# Fitting an antibody to the PUA domain of glutamate 5-kinase

A glutamine on a β-strand offers an antibody hydrogen bonds through both its backbone and its side chain. It sits among hydrophobic residues and loops on our target, the PUA domain of glutamate 5-kinase 1 from *Bacillus licheniformis*.

Target sequence: SGKITVDEGAELAITENGGSLLPAGVTAISGDFPKGAVVEVYGPNGLAGKGQTLYSAAELEEVKGKRSDEFHHEEGIE

Starting antibody Fv: VH: QVQLVQSGAEVKKPGSSVKVSCKASGYTFTKHYISWVRQAPGQGLEWMGRIDTYDGETNYAQKFQGRVTITADKSTSTAYMELSSLRSEDTAVYYCARSHQVLINFHHFMYWGQGTTVTVSS VL: QSVLTQPPSASGTPGQRVTISCSGSSSITEGDLINWYQQLPGTAPKLLIYDDLLRARGVPDRFSGSKSGTSASLAISGLQSEDEADYYCAAWVSSLGAYVFGGGIKLTVL

Backbone model:
């Protein structure tokens, strides 16, 4: 039952262009959840999607807001 | 403008292999999975597997484990699906499709290739 | 045995509301997210609904998704002749580590 809040650019990338969520678009993380949990992603206009997180809540806190063309999920789901 | 353009139709004999390509453009190739989905004539869709285009790690449907190999070439932004030991039942249209990765896997396919017809006939 | 089960066909008349079903085990339909695809003859599938209820870009409001118990549904209101197509439900099934399509429903518009 975790939640990730994203900016409008990230919301549009996900909903309009089928684009992957990058750290730079993440503005907040709510709840405590492990890698592989199903989380909800909200933008300014509401729910943008639900999916399996490739990072824990703590790991997402470490990377949110950062620009990174090299961020990548870890191999395998724990 | 995201595009996935697949290689042309193939006619193969039973027992041989086929390798279908899927060239991606309009996005960062290494930030999305590529899946392969097939459809035999008059039949439904079957997911075959996917590849993480960044590091080459794959997931395969159990039905195809041992016969399918999915690869990617980052330098050409191209994914490949190779199916070996072909049988007449492998006659189908083969599609590539893109899904999300990086932070969250949104397990759906908004973009698909045009399809590649593979005919296996004796 | 198919993990996601769809009846083979459905029908409706123009202007009606039709509901297309998809069922699976409770762990799948309650725990996993259901996507819906439309496939017109001779074309690649098109994403209509993702994550149970969200409309993909460009999909009109008359398409809606829902999920209750062990069943997911795609509703099409104001049925039009161009809605005649095959419709697939699908999900990533975590226990299998695989994406799964239902068997598909052929919708006929009479």

Binder residues carry H: or L: for the heavy or light chain, target residues have no prefix, and numbering is sequential along each chain. Every structure and binding outcome here is a computed prediction, not a measurement. Each design is built from and compared with the best so far, called the working design.

## Design 1: H:M110R

H:M110R on the binder leaves predicted binding flat against the starting design. In CDR-H3, methionine rests against N17 and G18, whereas arginine hydrogen-bonds to the T15 backbone. Trading packing for a polar contact seems to break even, and methionine stays.

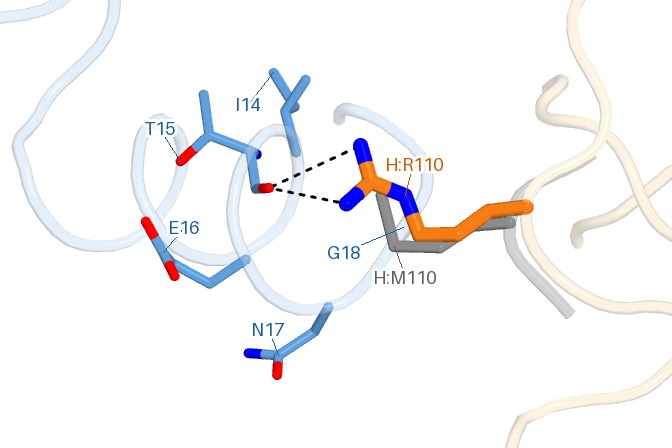
H:M110R near T15, N17 and G18, with the old side chain gray, the new one orange and target residues blue. In every panel, a dashed line is a polar contact in that particular model; only those that persist from model to model count as bonds in the text.

## Design 2: H:N105V

Carrying H:N105V, the binder is expected to attach about as firmly as before. Either residue at this CDR-H3 position touches L54 and bonds to Q52 backbone to backbone, which may explain the tie. The edit is not kept.

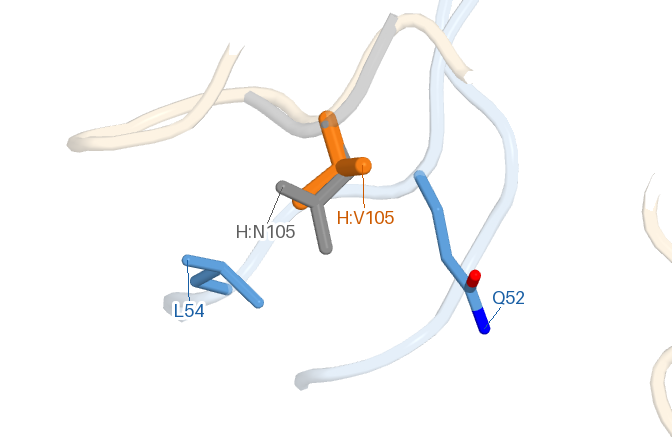
H:N105V beside Q52 and L54.

## Design 3: H:D55N

The H:D55N variant looks like a better binder than the working design in the prediction. The CDR-H2 aspartate only grazes H72, while asparagine settles against E74. Asparagine is similar in size but neutral, so it probably sits more comfortably beside the acidic E74 and E75. This becomes the working design.

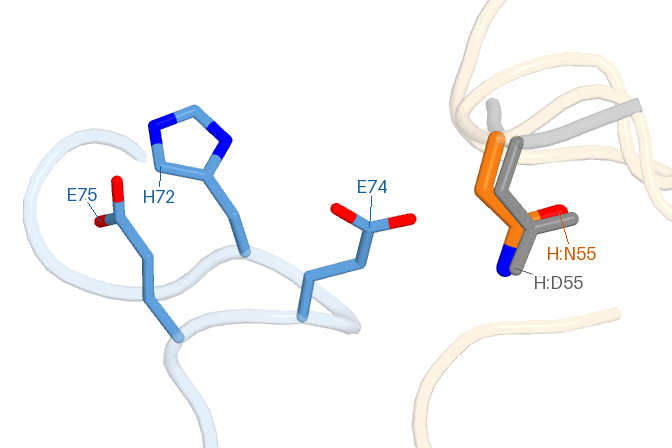
H:D55N with H72, E74 and E75.

## Design 4: H:M110R

Introduced into the new working design, H:M110R impairs predicted binding. Arginine again exchanges contact with N17 and G18 for a bond to the T15 backbone. This time H:Y54 also loses its packing against H72 and H73, and H:D52 nears the like-charged E78, which may tip the balance.

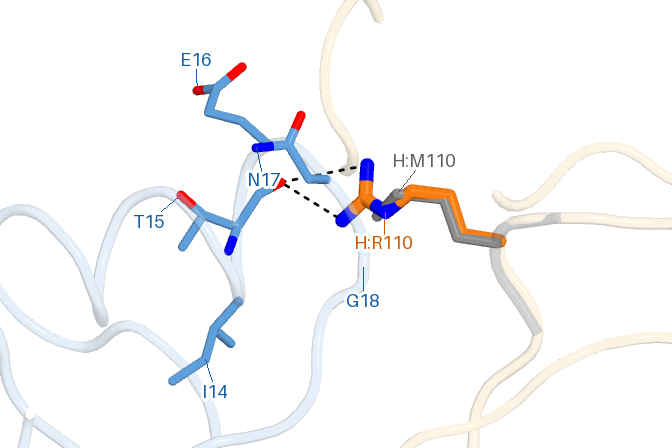
H:M110R along the stretch from I14 to G18.

## Design 5: H:V102L

With H:V102L on the binder, computed binding stays about level. Leucine keeps this CDR-H3 position against S20 and L22 and swaps F71 for H72. There appears to be room for a larger hydrophobic side chain, but little reward, so valine remains.

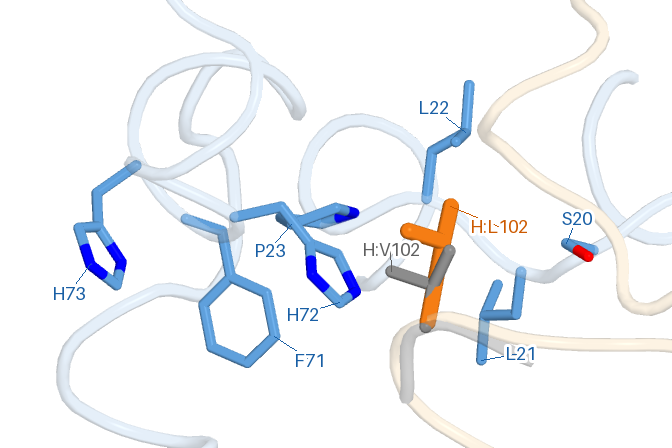
H:V102L among S20, L22, F71 and H72.

## Design 6: H:V102N

Carrying H:V102N, the binder is predicted to attach far less firmly. Asparagine retains valine's contacts with S20, L22 and F71, and even adds a hydrogen bond to the F71 backbone. That bond probably cannot repay the cost of stripping water from an amide between hydrophobic neighbors.

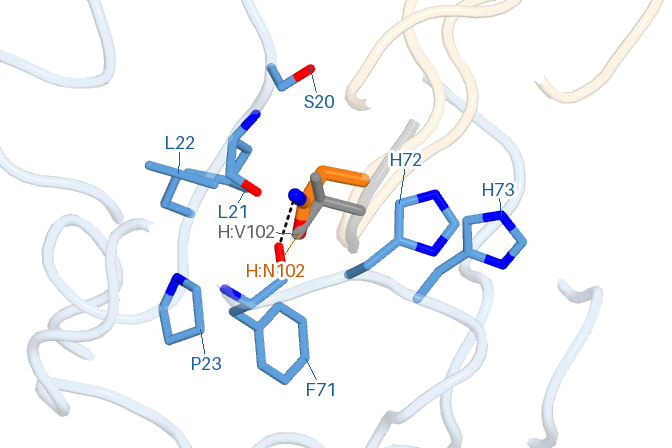
H:V102N near S20, L22 and F71.

## Design 7: H:I104T

The H:I104T variant is modeled as a much worse binder. Isoleucine reaches from CDR-H3 to the strand residues I4, G51 and T53. With threonine, the binder cannot be placed reliably, so there are no new contacts to interpret. A smaller, more polar side chain plausibly suits this patch poorly.

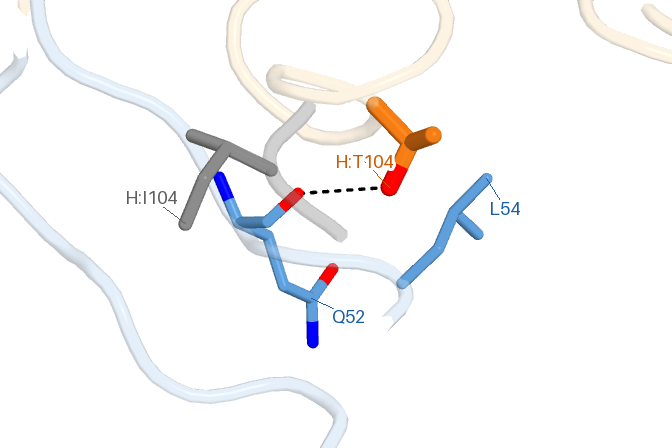
H:I104T with Q52 and L54, the old binder laid onto the new pose.

## Design 8: H:I104N

When introduced into this binder, H:I104N sharply impairs predicted binding. Isoleucine's fit against the strands again gives way to an uncertain pose. Threonine and asparagine differ in shape but share polarity, suggesting that this position needs a hydrophobic side chain.

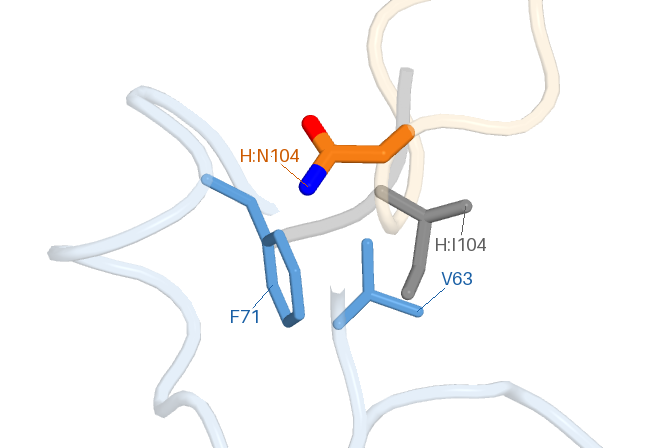
H:I104N with V63 and F71, the old binder superimposed on the new pose.

## Design 9: H:H100R

H:H100R on the binder sends predicted binding down. The CDR-H3 histidine lies along G18 and G19, bonding to the G18 backbone. Arginine bonds to the I14 and G19 backbones and also touches S20. Meanwhile, H:H32 loses packing against S20 and H:Y54 lets go of H72, so losses elsewhere may outweigh the longer reach.

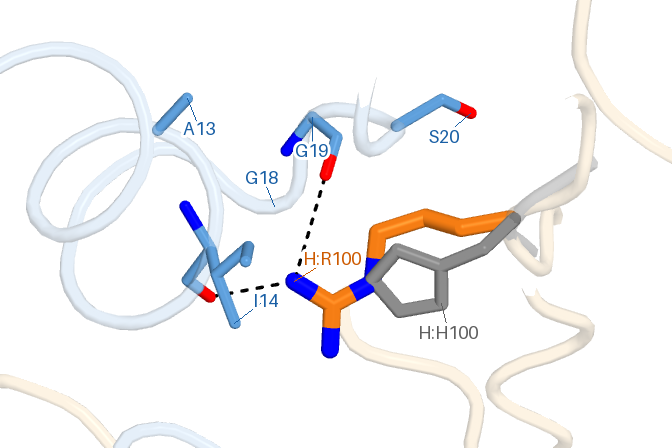
H:H100R beside I14, G18, G19 and S20.

## Design 10: H:N105V

Carrying H:N105V, the binder is expected to attach slightly more firmly. In the working design, which now includes H:D55N, H:N105 makes its backbone bond to Q52 but no longer leans on L54. Valine keeps the bond and restores that contact, a plausible reason for a gain absent from design 2. The edit is carried forward.

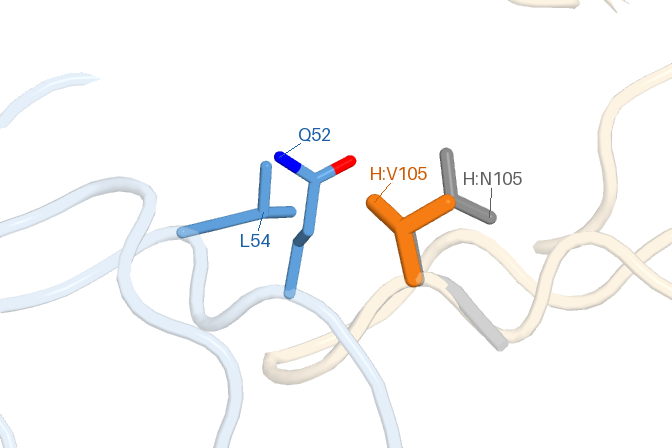
H:N105V next to Q52 and L54.

## Design 11: H:M110R

In the model, the H:M110R variant looks neither better nor worse than the working design. Methionine now only brushes I14 and T15, while arginine bonds to their backbones and rests against T15. The cost of partly burying a charge may cancel those gains, and the edit is set aside.

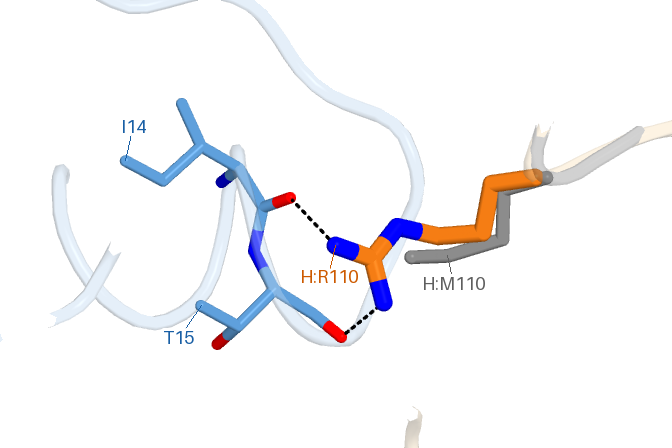
H:M110R with I14 and T15.

## Design 12: L:L53E

Introducing L:L53E slightly impairs predicted binding. The CDR-L2 leucine has no lasting target contact, whereas glutamate forms a salt bridge with K50. Surface salt bridges often earn little because water competes for the charges, and here H:D52 also loses its hydrogen bond to H73.

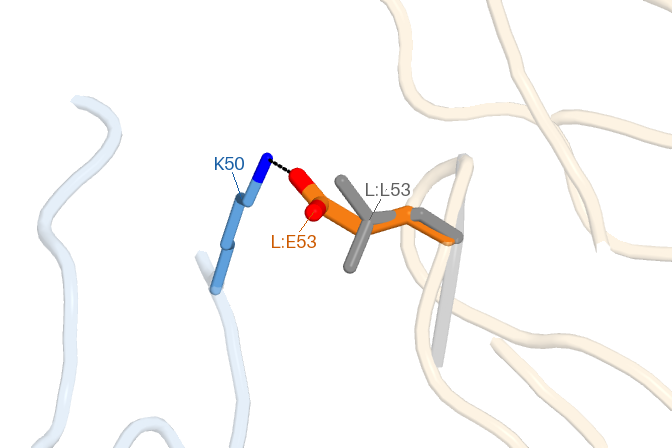
L:L53E beside K50.

## Design 13: H:H100R, H:V105E, H:M110R, L:S94I

With H:H100R, H:V105E, H:M110R and L:S94I on the binder, predicted binding falls. H:R100 gives up histidine's current bond to the L21 backbone for bonds to I14 and G19, and H:R110 reaches the E16 backbone. H:E105 keeps valine's contacts, while L:I94 in CDR-L3 presses against Q52, which serine only skimmed. The drop echoes design 9, but cannot be assigned to one edit.

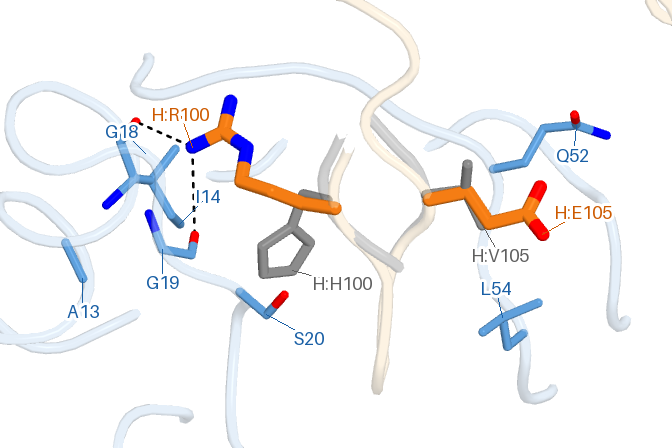
H:H100R and H:V105E with I14, G19, Q52 and L54.

## Design 14: H:K31G, H:Q101Y, L:T29S, L:S94I

Carrying H:K31G, H:Q101Y, L:T29S and L:S94I, the binder is predicted to attach less firmly. Glycine in CDR-H1 gives up lysine's packing against S20 and L22. H:Y101 engages L54 more closely than glutamine did and bonds to S20 through its backbone. L:I94 again meets Q52, and position L:29 still has no steady partner. The lost lysine contacts may matter, though that edit is not tested alone.

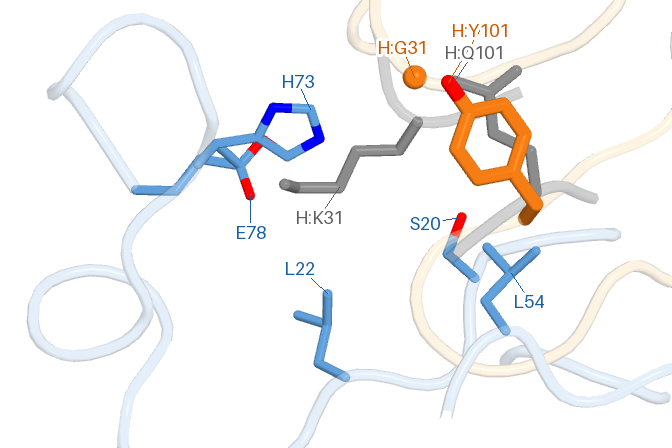
H:K31G and H:Q101Y with S20, L22 and L54.

## Design 15: H:V105H

The H:V105H variant looks like a far worse binder in the prediction. Histidine preserves the backbone bond to Q52 but loses valine's contact with L54. The asparagine replaced in design 10 lacked that contact at only slight cost, so the bulky ring may also disturb how the loop sits.

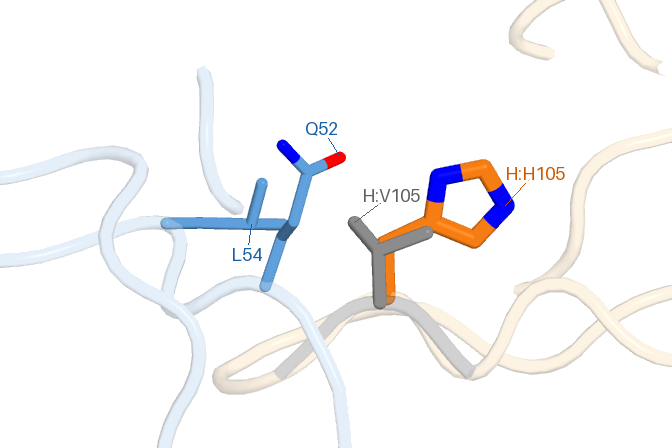
H:V105H near Q52 and L54.

## Design 16: H:H100G, H:Q101K, H:L103I, H:V105E

Introduced together, H:H100G, H:Q101K, H:L103I and H:V105E have essentially no effect on predicted binding. Glycine loses histidine's hold on S20 and L21, but the backbones of H:K101 and H:I103 pick up bonds to those residues. H:I103 stays against L21 and P23, trading L22, Y55 and F71 for L60, and H:E105 retains valine's contacts. Gains and losses apparently offset, and the working design stands.

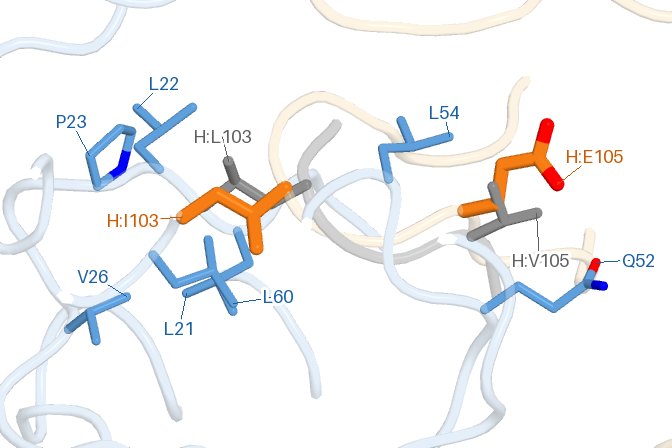
H:L103I and H:V105E among L21, P23, Q52, L54 and L60.

## Design 17: H:H100I, H:V105L, L:Y50N, L:D51E

H:H100I, H:V105L, L:Y50N and L:D51E on the binder send computed binding steeply down. H:I100 shifts to G18 and G19 without histidine's bond to L21, while H:L105 preserves valine's contacts. The light-chain edits, in the framework and CDR-L2, remove hydrogen bonds to the A48 and K50 backbones and packing against G49 and K50. Loosening the grip on this strand is a plausible cause, though no edit is isolated.

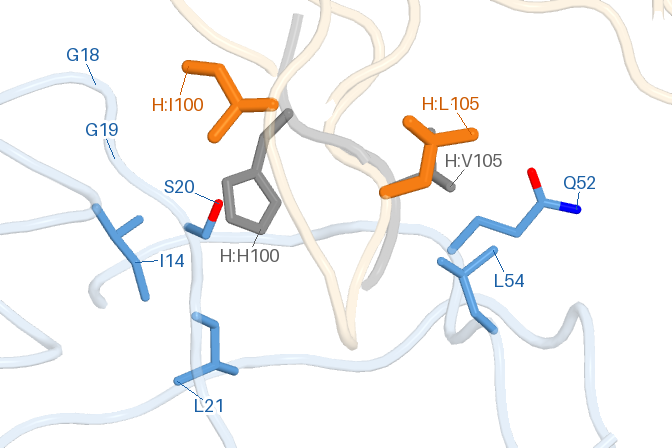
H:H100I and H:V105L with G18, G19, L21, Q52 and L54.

## Design 18: H:Q101K, H:V102L, H:M110R, L:G31L

Carrying H:Q101K, H:V102L, H:M110R and L:G31L, the binder is expected to attach slightly more firmly. H:L102 nestles against L22 and I77 where valine met F71, and H:R110 turns glancing contact with I14 and T15 into bonds to their backbones. H:K101 remains peripheral, now near E75, and L:L31 in CDR-L1 just reaches V38. H:I104 also gains contact with V39 and V41. The modest benefit belongs to the combination, which is kept.

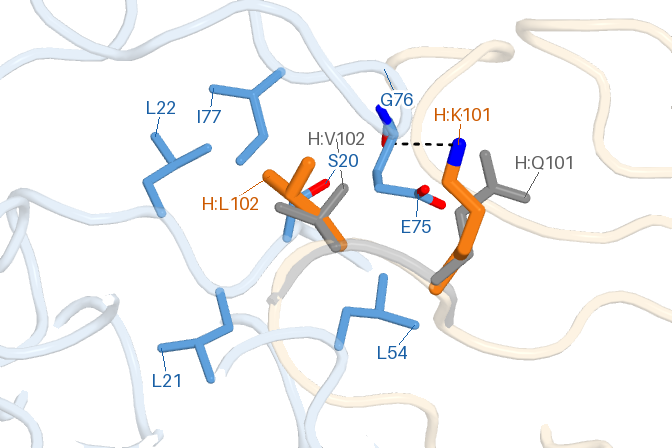
H:V102L and H:Q101K with L22, L54, E75 and I77.

## What this target wants from a binder

Design 18 ranks best overall and is predicted to bind far better than the start. It carries H:D55N, H:Q101K, H:V102L, H:N105V, H:M110R and L:G31L.

Final sequence: VH: QVQLVQSGAEVKKPGSSVKVSCKASGYTFTKHYISWVRQAPGQGLEWMGRIDTYNGETNYAQKFQGRVTITADKSTSTAYMELSSLRSEDTAVYYCARSHKLLIVFHHFRYWGQGTTVTVSS VL: QSVLTQPPSASGTPGQRVTISCSGSSSITELDLINWYQQLPGTAPKLLIYDDLLRARGVPDRFSGSKSGTSASLAISGLQSEDEADYYCAAWVSSLGAYVFGGGIKLTVL

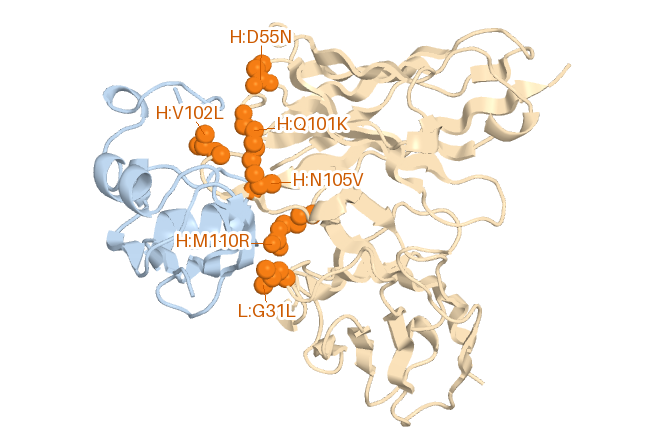
The final complex, with the target pale blue, the binder pale orange and side chains that differ from the start as orange spheres.

The predictions favor a hydrophobic run in CDR-H3. That means valine or leucine at H:102 near L22, an aliphatic residue at H:103 against L21 and P23, and isoleucine at H:104 over I4, G51 and T53. Compact valine suits H:105, touching L54 while its backbone pairs with Q52. H:F106 covers I14 and V41, and H:H107 bonds to Q52, though neither is varied here.

Around that core, the models favor neutral asparagine over aspartate at H:55 and histidine over arginine at H:100. Less directly, they support keeping L:Y50 and L:D51 bonded to the target backbone.

They argue against asparagine at H:102, polar side chains at H:104 and histidine at H:105. An added hydrogen bond or salt bridge is no assurance of better predicted binding, so preserve the hydrophobic fit first.